Antibody Fv substitutions against an integrase zinc-binding domain-containing protein

The target is an integrase zinc-binding domain-containing protein from Psathyrellaceae, possibly a single domain of it: MMDKFLGPNTHEASAHNHFVENWYNWHTDHPHLDEALLSGCASYRAFQRYLSGDDIYLLPRNKFELESILRRYAHDAIHNAISQSRSPLQTGGYRRICHHAEQSIRDVLATDNNTQILLGLHRRNTTSTKASSPRKPSSTDRSIATT

The starting Fv, numbered sequentially along each chain, with its residues marked VH or VL below: VH: EVQLVQSGPELKKPGASVKVSCKASGYTFTDYAINWVRQAPGQGLEWMGWINTKTGEPTYADDFKGRFVFSLDTSVSTAYLQISSLKAEDTAVYYCERLGKGSNWGQGTLVTVSS VL: DIQVTQSPSSLSASVGDRVTITCITSTDADFFLNWYQQKPGKVPKLLISGGTLLRPGVPSRFSGSGSGTDFTLTISSLQPEDVATYYCLQKGKDSMTFGQGTKVEIK

A model of the two together, with the target as the first chain:
Amino acid sequence: MMDKFLGPNTHEASAHNHFVENWYNWHTDHPHLDEALLSGCASYRAFQRYLSGDDIYLLPRNKFELESILRRYAHDAIHNAISQSRSPLQTGGYRRICHHAEQSIRDVLATDNNTQILLGLHRRNTTSTKASSPRKPSSTDRSIATT
Amino acid sequence: EVQLVQSGPELKKPGASVKVSCKASGYTFTDYAINWVRQAPGQGLEWMGWINTKTGEPTYADDFKGRFVFSLDTSVSTAYLQISSLKAEDTAVYYCERLGKGSNWGQGTLVTVSS
Amino acid sequence: DIQVTQSPSSLSASVGDRVTITCITSTDADFFLNWYQQKPGKVPKLLISGGTLLRPGVPSRFSGSGSGTDFTLTISSLQPEDVATYYCLQKGKDSMTFGQGTKVEIK
């Protein structure tokens, strides 16, 4: 499913794999966090989290609401990465990283029928979301990470 | 062909010191930190800390601040763990690990502290 | 101070069974959770990076899922060579924390 939106040849998929493999190796850190890697990784994680569906409180009804959720997820990934990094951000870096992650999200949503696919994705499970079953707030299925 | 080759097993008495070596090959030694991990017999893995191989700056887990010292000799791509004032509870296998492009472990060094 | 709790501490299952191991962290781990396998008498081996990324050479029956504080390692069809202790590891800024381990045995 991830490959439909951000396949293995995309910058975002490469950035995610690179970050996961190398990000914590602090003696090879640049003097500043790599903005392109972080923004690409954050966009990738946002779609991964959305595809899981585990912590969506209200399903998005339109592209604006969908983009808002994905932007929130990207910001969460950015904050988590910064909080655990030993490398500082370059001046203005936070804003640039957020901007580029948001642009990546918009580009994916503008491609093919991706927005329609994502808006409809979780609605097929209405019978499995009955009020008798409490939702898991933190579980995520991330079975797509294979590189 | 990344390899981490550790020094052989040690048998020590309480109060002695030991120095475990971890010789790295197949990559640029100063590009990746070296982690130290302890495993007491029948127990789980414990992270002891790491050392920055470019600067020599160590970071120790709280339980390993004191008698445990990390050091380097970059001219021979080798990391060291020194344990002073050995106690019986220091009996364990000590691993070095390079975490980065994947994960590479040394074969482990058994340190036995016995009266 | 990061706390990492694995469950179960041990399990026994038949060949072909689906096995699930969970790892719950006290702080958001997201990108910074790894799964390791340690077979009896062997050094640990990295299976999964970042909660979900299967390492090269690891059989496809292994998968990782989860985000935030709740992570799962799944073996879709347990094999005899999968007898091992499995550990999750959370990396923090200046720390790493292993879970207690989950010992997996064949019935």

All structures and binding outcomes here are computed predictions, not measurements.

The first candidate is VH p.Ala33Leu, in CDR-H1, where alanine makes a backbone hydrogen bond to target Asn25. Per the model, it probably enhances recognition of the target, and it becomes the baseline. Leucine keeps the bond and reaches target Tyr24, likely adding nonpolar contact with the ring, although the pose also shifts.

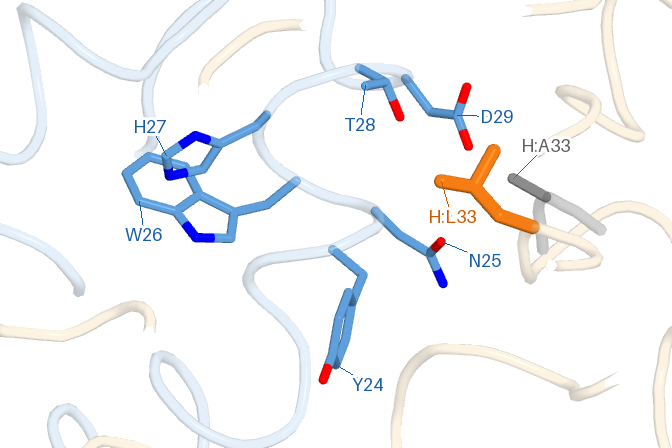
VH p.Ala33Leu near target Tyr24 and Asn25, with the old side chain gray, the new one orange and target residues blue. Throughout, dashed lines are the polar contacts of just the one model drawn; the text goes by what most predictions agree on, which may be fewer bonds.

Next is VH p.Asp31Asn/p.Ile34Met with VL p.Asp30Val/p.Lys91Met. VH Asp31 grazes target Asn25 and VH Ile34 has no steady contact; VL Asp30 forms a salt bridge with target Arg45, and VL Lys91 lies against Trp23 and Tyr24. Compared with the baseline, the set produces tighter predicted binding and is carried forward. VL Val30 rests on target Ala77 and Asn80, with backbone bonds to Arg45 and Asn80, while VL Met91 contacts Tyr24. Uncharged side chains may suit these surfaces, but no substitution can be credited alone.

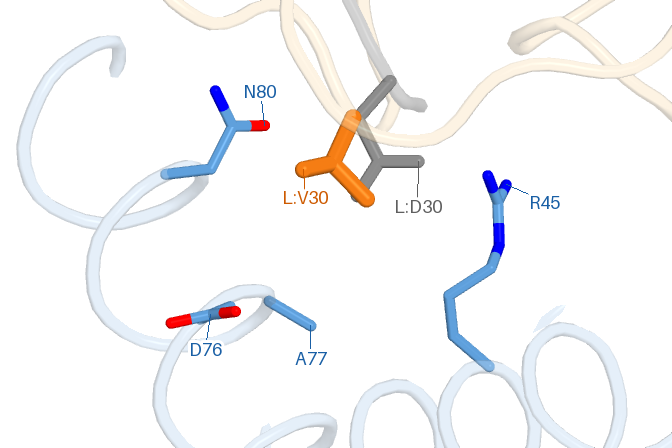
VL p.Asp30Val near target Arg45, Ala77 and Asn80.

VL p.Val30Asp/p.Thr52Asp/p.Met91Leu/p.Met96His replaces that valine, a threonine hydrogen-bonded to target Gln48, and the methionines against target Tyr24. The variant is predicted to perform far worse than the baseline, which stays. No reliable complex emerges, so there are no new contacts to explain the result.

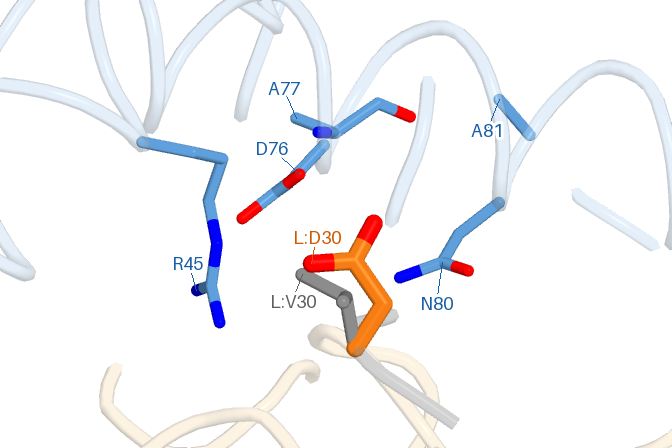
VL p.Val30Asp near target Arg45, Ala77 and Asn80.

Another candidate joins VH p.Asn31Leu to VL p.Gly50Ala/p.Arg55Gln/p.Gly92Asp. VH Asn31 brushes target Asn25, the VL glycines make backbone bonds to target Arg45 and Tyr24 respectively, and VL Arg55 pairs with target Glu21. The prediction is a large loss in affinity, and the set is dropped. VL Ala50 keeps its bond and adds target Val20, and VH Leu31 remains peripheral. VL Gln55 loses the salt bridge and VL Asp92 the Tyr24 bond, either of which could contribute.

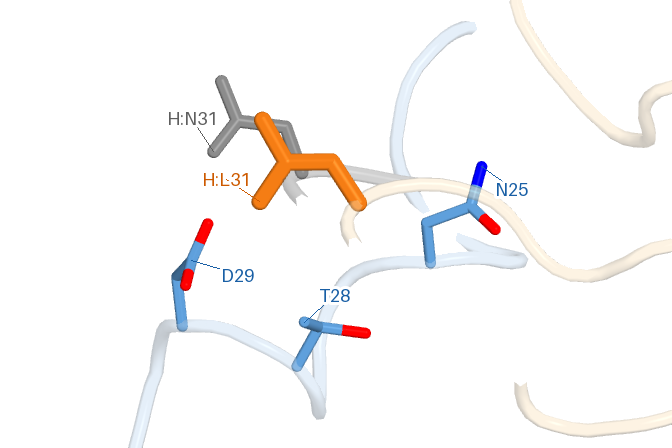
VH p.Asn31Leu near target Asn25, Thr28 and Asp29.

VH p.Thr28Ser/p.Phe29Ile with VL p.Gly92Ser/p.Met96Phe changes two CDR-H1 residues without steady target contact and two CDR-L3 residues that touch target Tyr24. The variant behaves as an improved binder in the model and becomes the baseline. VL Ser92 only skims target Trp23 and Gln84, and VL Phe96 skims Trp23, so the contacts do not explain the gain.

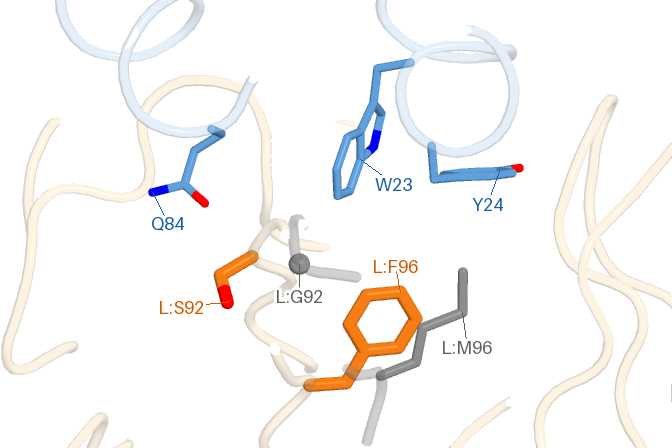
VL p.Gly92Ser/p.Met96Phe near target Trp23, Tyr24 and Gln84.

VH p.Leu33Ala comes next, with VL p.Val30Asp/p.Met91Lys/p.Phe96Glu. Here VH Leu33 lightly touches target Tyr24, VL Val30 contacts Arg45, Ala77 and Asn80, and VL Met91 and Phe96 border Trp23, the latter loosely. Per the model, the set probably impairs recognition severely, and it is discarded. No dependable pose is found. Shortening the leucine and charging three nonpolar positions plausibly removes hydrophobic contact.

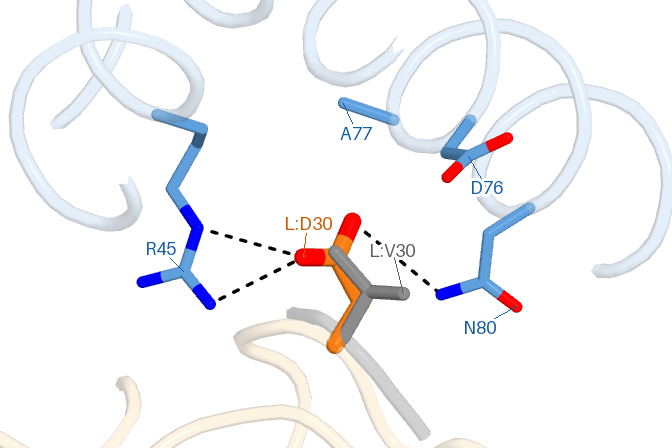
VL p.Val30Asp beside target Arg45, Asp76, Ala77 and Asn80.

The following candidate is VH p.Gly100Glu with VL p.Phe31Tyr/p.Phe32Ile/p.Arg55Asn. VH Gly100 grazes target Glu21 and Tyr24, and VL Arg55 pairs with Glu21. In CDR-L1, VL Phe31 sits among target Phe19, Cys41, Arg45, Ala77 and Ala81, and VL Phe32 among Phe19, Trp23, Asn80, Ala81 and Gln84. Predicted binding is much looser than for the baseline, which is retained. The pose shifts: VL Tyr31 moves to target Trp23 and Gln84, VL Ile32 and VH Glu100 make only glancing contact, and the salt bridge disappears. Displacing both rings probably removes a central anchor.

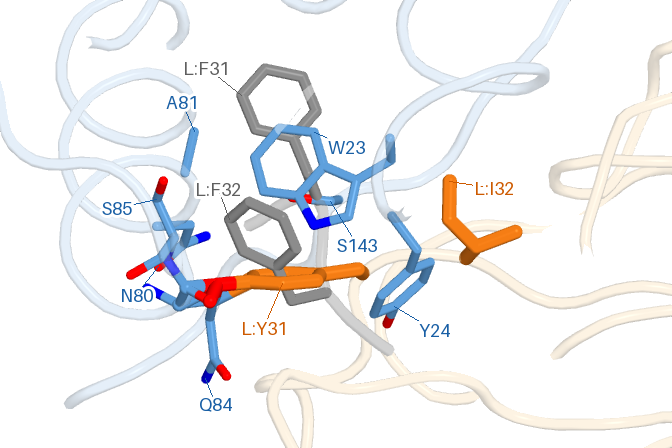
VL p.Phe31Tyr/p.Phe32Ile near target Trp23, Asn80, Ala81 and Gln84.

VL p.Phe31Met/p.Ser49Glu alters the first of those rings and a framework serine that brushes target Val20. The variant is expected to perform on par with the baseline and is not adopted. VL Met31 keeps most of the ring's partners, suggesting that a flexible hydrophobic chain can fill this site. VL Glu49 touches the like-charged target Glu21, so opposing effects may be cancelling.

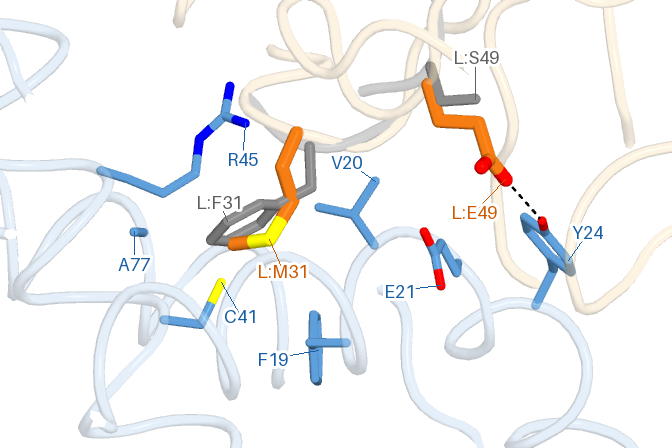
VL p.Phe31Met/p.Ser49Glu near target Phe19, Glu21, Cys41, Arg45 and Ala77.

In VL p.Val30Pro/p.Phe32Ile/p.Gly50Pro/p.Leu53Ile, the valine and glycine being replaced make backbone bonds to target Arg45, the phenylalanine contacts Phe19 and Trp23, and the leucine covers Asn17 and Val20. The computed outcome is a large loss in affinity, and the baseline stands. The model cannot place this Fv with confidence. Proline restricts the backbone and lacks an amide hydrogen, which may disturb both loops.

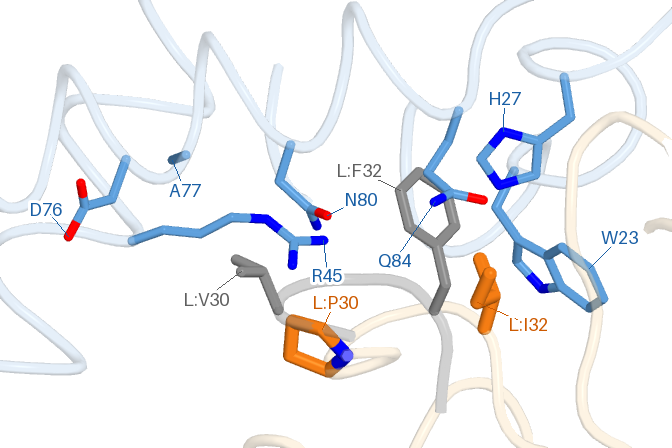
VL p.Val30Pro/p.Phe32Ile near target Trp23, Arg45, Asn80 and Gln84.

VH p.Lys101Tyr is paired with VL p.Gly51Ala. The CDR-H3 lysine bonds to target Glu21 backbone to backbone, and the glycine just reaches target Arg45. The variant behaves as an improved binder in the prediction and becomes the baseline. VH Tyr101 keeps the backbone bond, lies against target His18, Glu21 and Asn22, and hydrogen-bonds to His18. VL Ala51 has no steady contact, making the tyrosine the likelier contributor, though it is not tested alone.

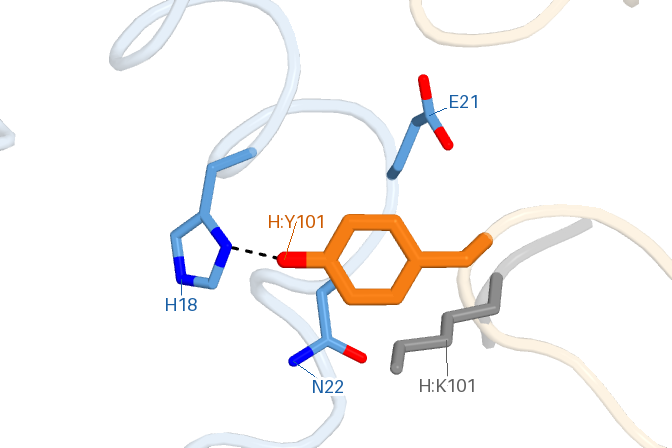
VH p.Lys101Tyr near target His18, Glu21 and Asn22.

Next comes VH p.Asn52Ser with VL p.Gly50Ser/p.Leu53Asp/p.Lys93Arg. VH Asn52 grazes target Thr28 and VL Gly50 grazes Val20; VL Leu53 covers target Asn17, Val20 and Glu21, and VL Lys93 holds Gln84 and Arg86. Per the model, recognition is probably much impaired, so the set is dropped. VL Ser50 bonds to target Arg45, VL Arg93 keeps the lysine's contacts, and VH Ser52 stays marginal. VL Asp53 trades its packing for hydrogen bonds to target His16 and Gln48, perhaps a poor exchange beside the nonpolar Val20 and acidic Glu21.

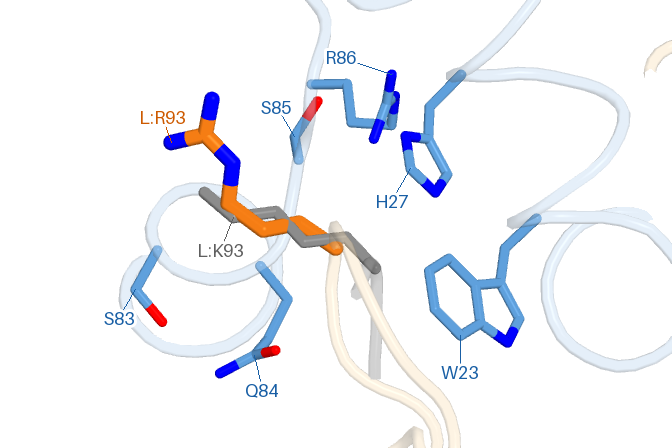
VL p.Lys93Arg near target Gln84, Ser85 and Arg86.

VL p.Gly50Tyr/p.Met91Ile replaces the glycine beside target Val20 and the methionine against target Trp23 and Tyr24. Compared with the baseline, it produces far looser predicted binding and is set aside. There is no trustworthy pose to inspect. Tyrosine may be too bulky here, or the branched isoleucine may fit the rings poorly.

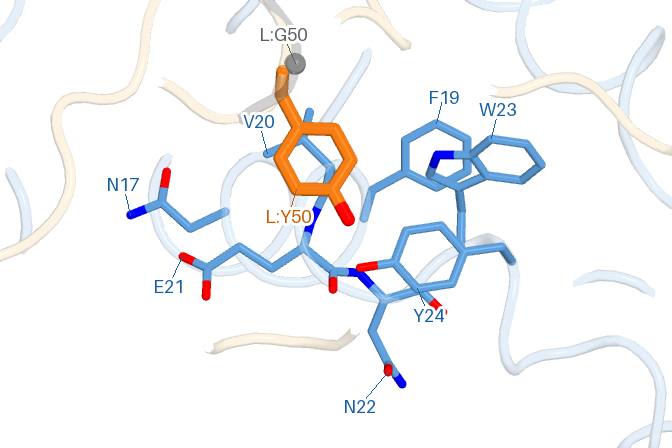
VL p.Gly50Tyr laid onto the baseline pose, near target Phe19, Val20 and Glu21.

VH p.Gly102Asn changes a CDR-H3 residue with no steady target contact. The variant is predicted to perform far worse than the baseline and is not kept. Asparagine makes no steady contact either, but the backbone bonds from VH Leu33 and Leu99 to target Asn25, and from VH Tyr101 to target Glu21, are lost. Glycine probably permits the loop shape these bonds need.

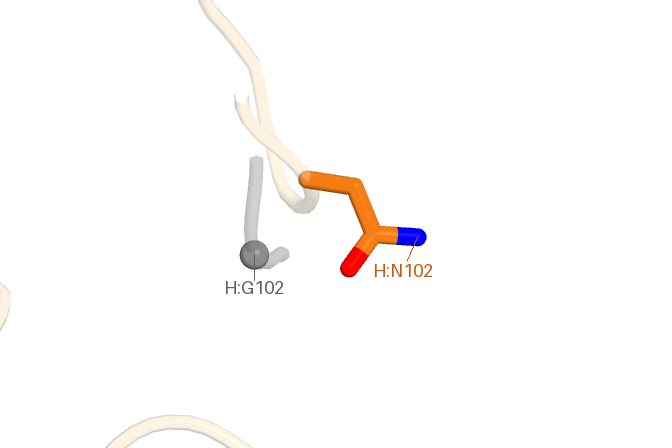
VH p.Gly102Asn, with no target residue close enough to be drawn.

VH p.Gly102Asn is then combined with VL p.Arg55Lys, at the arginine paired with target Glu21. The model gives a large loss in affinity, leaving the baseline in place. The backbone bonds to target Asn25 vanish again, and VL Lys55 scarcely reaches Glu21 despite its charge. The asparagine alone is enough for a large drop, so the lysine's share is unclear.

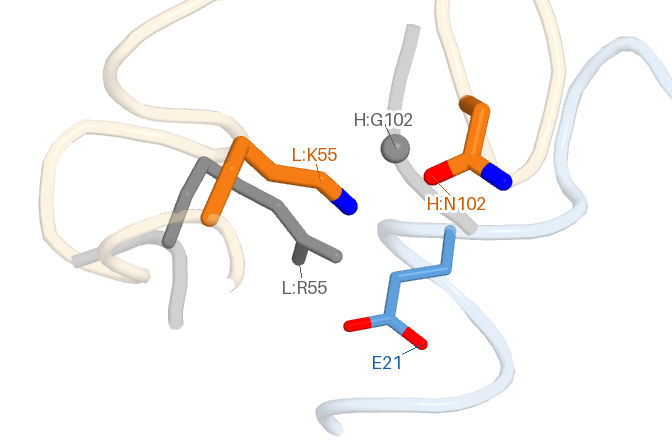
VH p.Gly102Asn and VL p.Arg55Lys, with target Glu21.

VL p.Asp28Ala/p.Phe32Trp replaces an aspartate that touches and backbone-bonds to target Asn80, and the ring against target Phe19, Trp23, Asn80 and Gln84. The variant behaves as a heavily compromised binder in the model and is discarded. VL Ala28 keeps only the backbone bond, while VL Trp32 retains much of the packing and hydrogen-bonds to Asn80. VL Leu53 loses target Val20 and VL Phe96 loses Tyr24, so the larger ring may unsettle its surroundings.

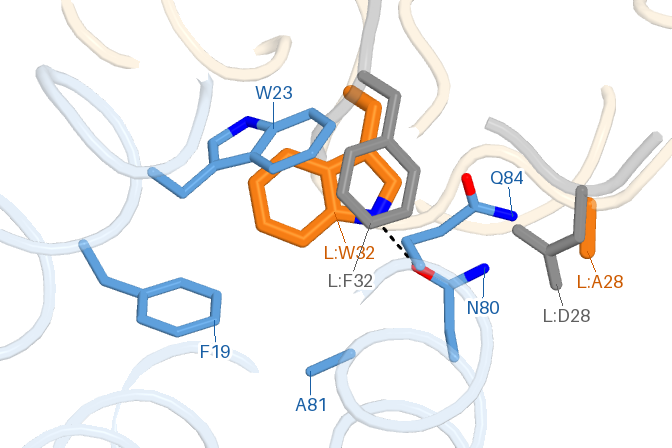
VL p.Asp28Ala/p.Phe32Trp near target Phe19, Trp23, Asn80 and Gln84.

VH p.Gly100Arg with VL p.Phe31Tyr changes the glycine skirting target Glu21, Asn22, Tyr24 and Asn25, and the ring enclosed by target Phe19, Val20, Cys41, Arg45, Ala77 and Ala81. Per the model, the pair probably impairs recognition greatly, and it is dropped. VL Tyr31 stays in the site and bonds to the backbone of target Ala77. VH Arg100 bonds to target Asn22, but VH Leu99 and Tyr101 lose their backbone bonds. A distorted CDR-H3 or the cost of burying a hydroxyl could be responsible.

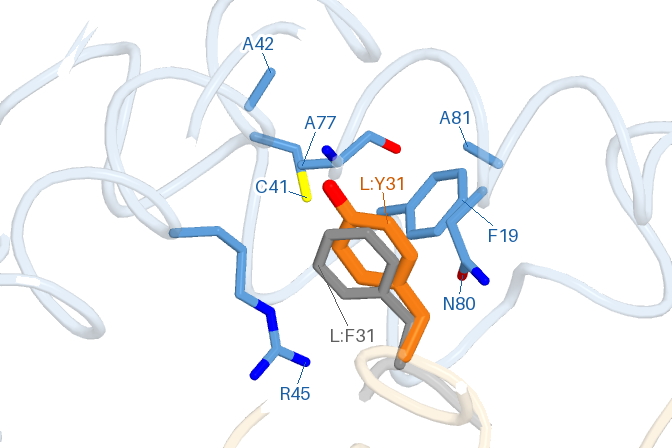
VL p.Phe31Tyr near target Phe19, Cys41, Arg45, Ala77 and Ala81.

VL p.Phe96Lys replaces a CDR-L3 ring that now rests on target Tyr24. Compared with the baseline, it produces looser predicted binding and is not adopted. Lysine makes no steady target contact, suggesting that this position needs a nonpolar partner for the tyrosine.

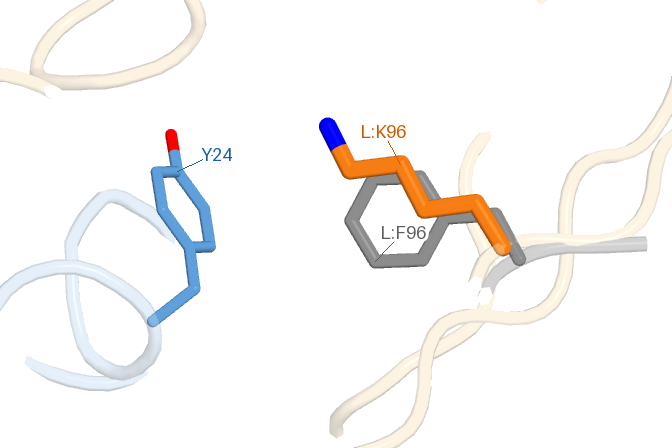
VL p.Phe96Lys near target Tyr24.

The best design is the baseline carrying VH p.Thr28Ser/p.Phe29Ile/p.Asp31Asn/p.Ala33Leu/p.Ile34Met/p.Lys101Tyr and VL p.Asp30Val/p.Gly51Ala/p.Lys91Met/p.Gly92Ser/p.Met96Phe. It is predicted to bind far better than the starting Fv, with a confidently modelled interface.

Its sequence is: VH: EVQLVQSGPELKKPGASVKVSCKASGYSITNYLMNWVRQAPGQGLEWMGWINTKTGEPTYADDFKGRFVFSLDTSVSTAYLQISSLKAEDTAVYYCERLGYGSNWGQGTLVTVSS VL: DIQVTQSPSSLSASVGDRVTITCITSTDAVFFLNWYQQKPGKVPKLLISGATLLRPGVPSRFSGSGSGTDFTLTISSLQPEDVATYYCLQMSKDSFTFGQGTKVEIK

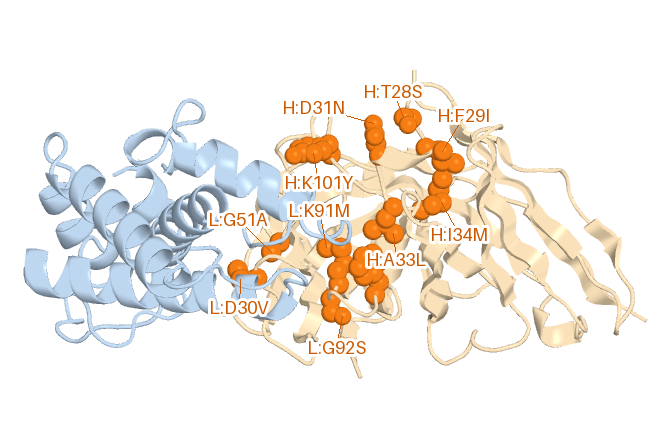
The final complex, with the target pale blue, the binder pale orange and side chains that differ from the start as orange spheres.

The predictions favor a hydrophobic core on this target. VL Phe31 fills the site around target Phe19, Cys41 and Ala77, where methionine also appears workable, and VL Phe32 meets Phe19 and Trp23. Target Tyr24 is covered by VH Leu33 and Leu99 and VL Met91 and Phe96, while VL Val30 lies against target Arg45 and VL Leu53 against Val20. Around this core, the favored design has VH Tyr101 at target His18, VL Arg55 at Glu21, VL Thr52 at Gln48, VL Asp28 at Asn80 and VL Lys93 at Gln84 and Arg86.

The clearest substitutions to avoid, each tested alone, are asparagine for VH Gly102 and lysine for VL Phe96. The predictions also disfavor replacing VH Gly100 or VL Gly50, Phe32 or Arg55, putting tyrosine at VL position 31, and returning aspartate to VL position 30, though that evidence comes only from combined substitutions.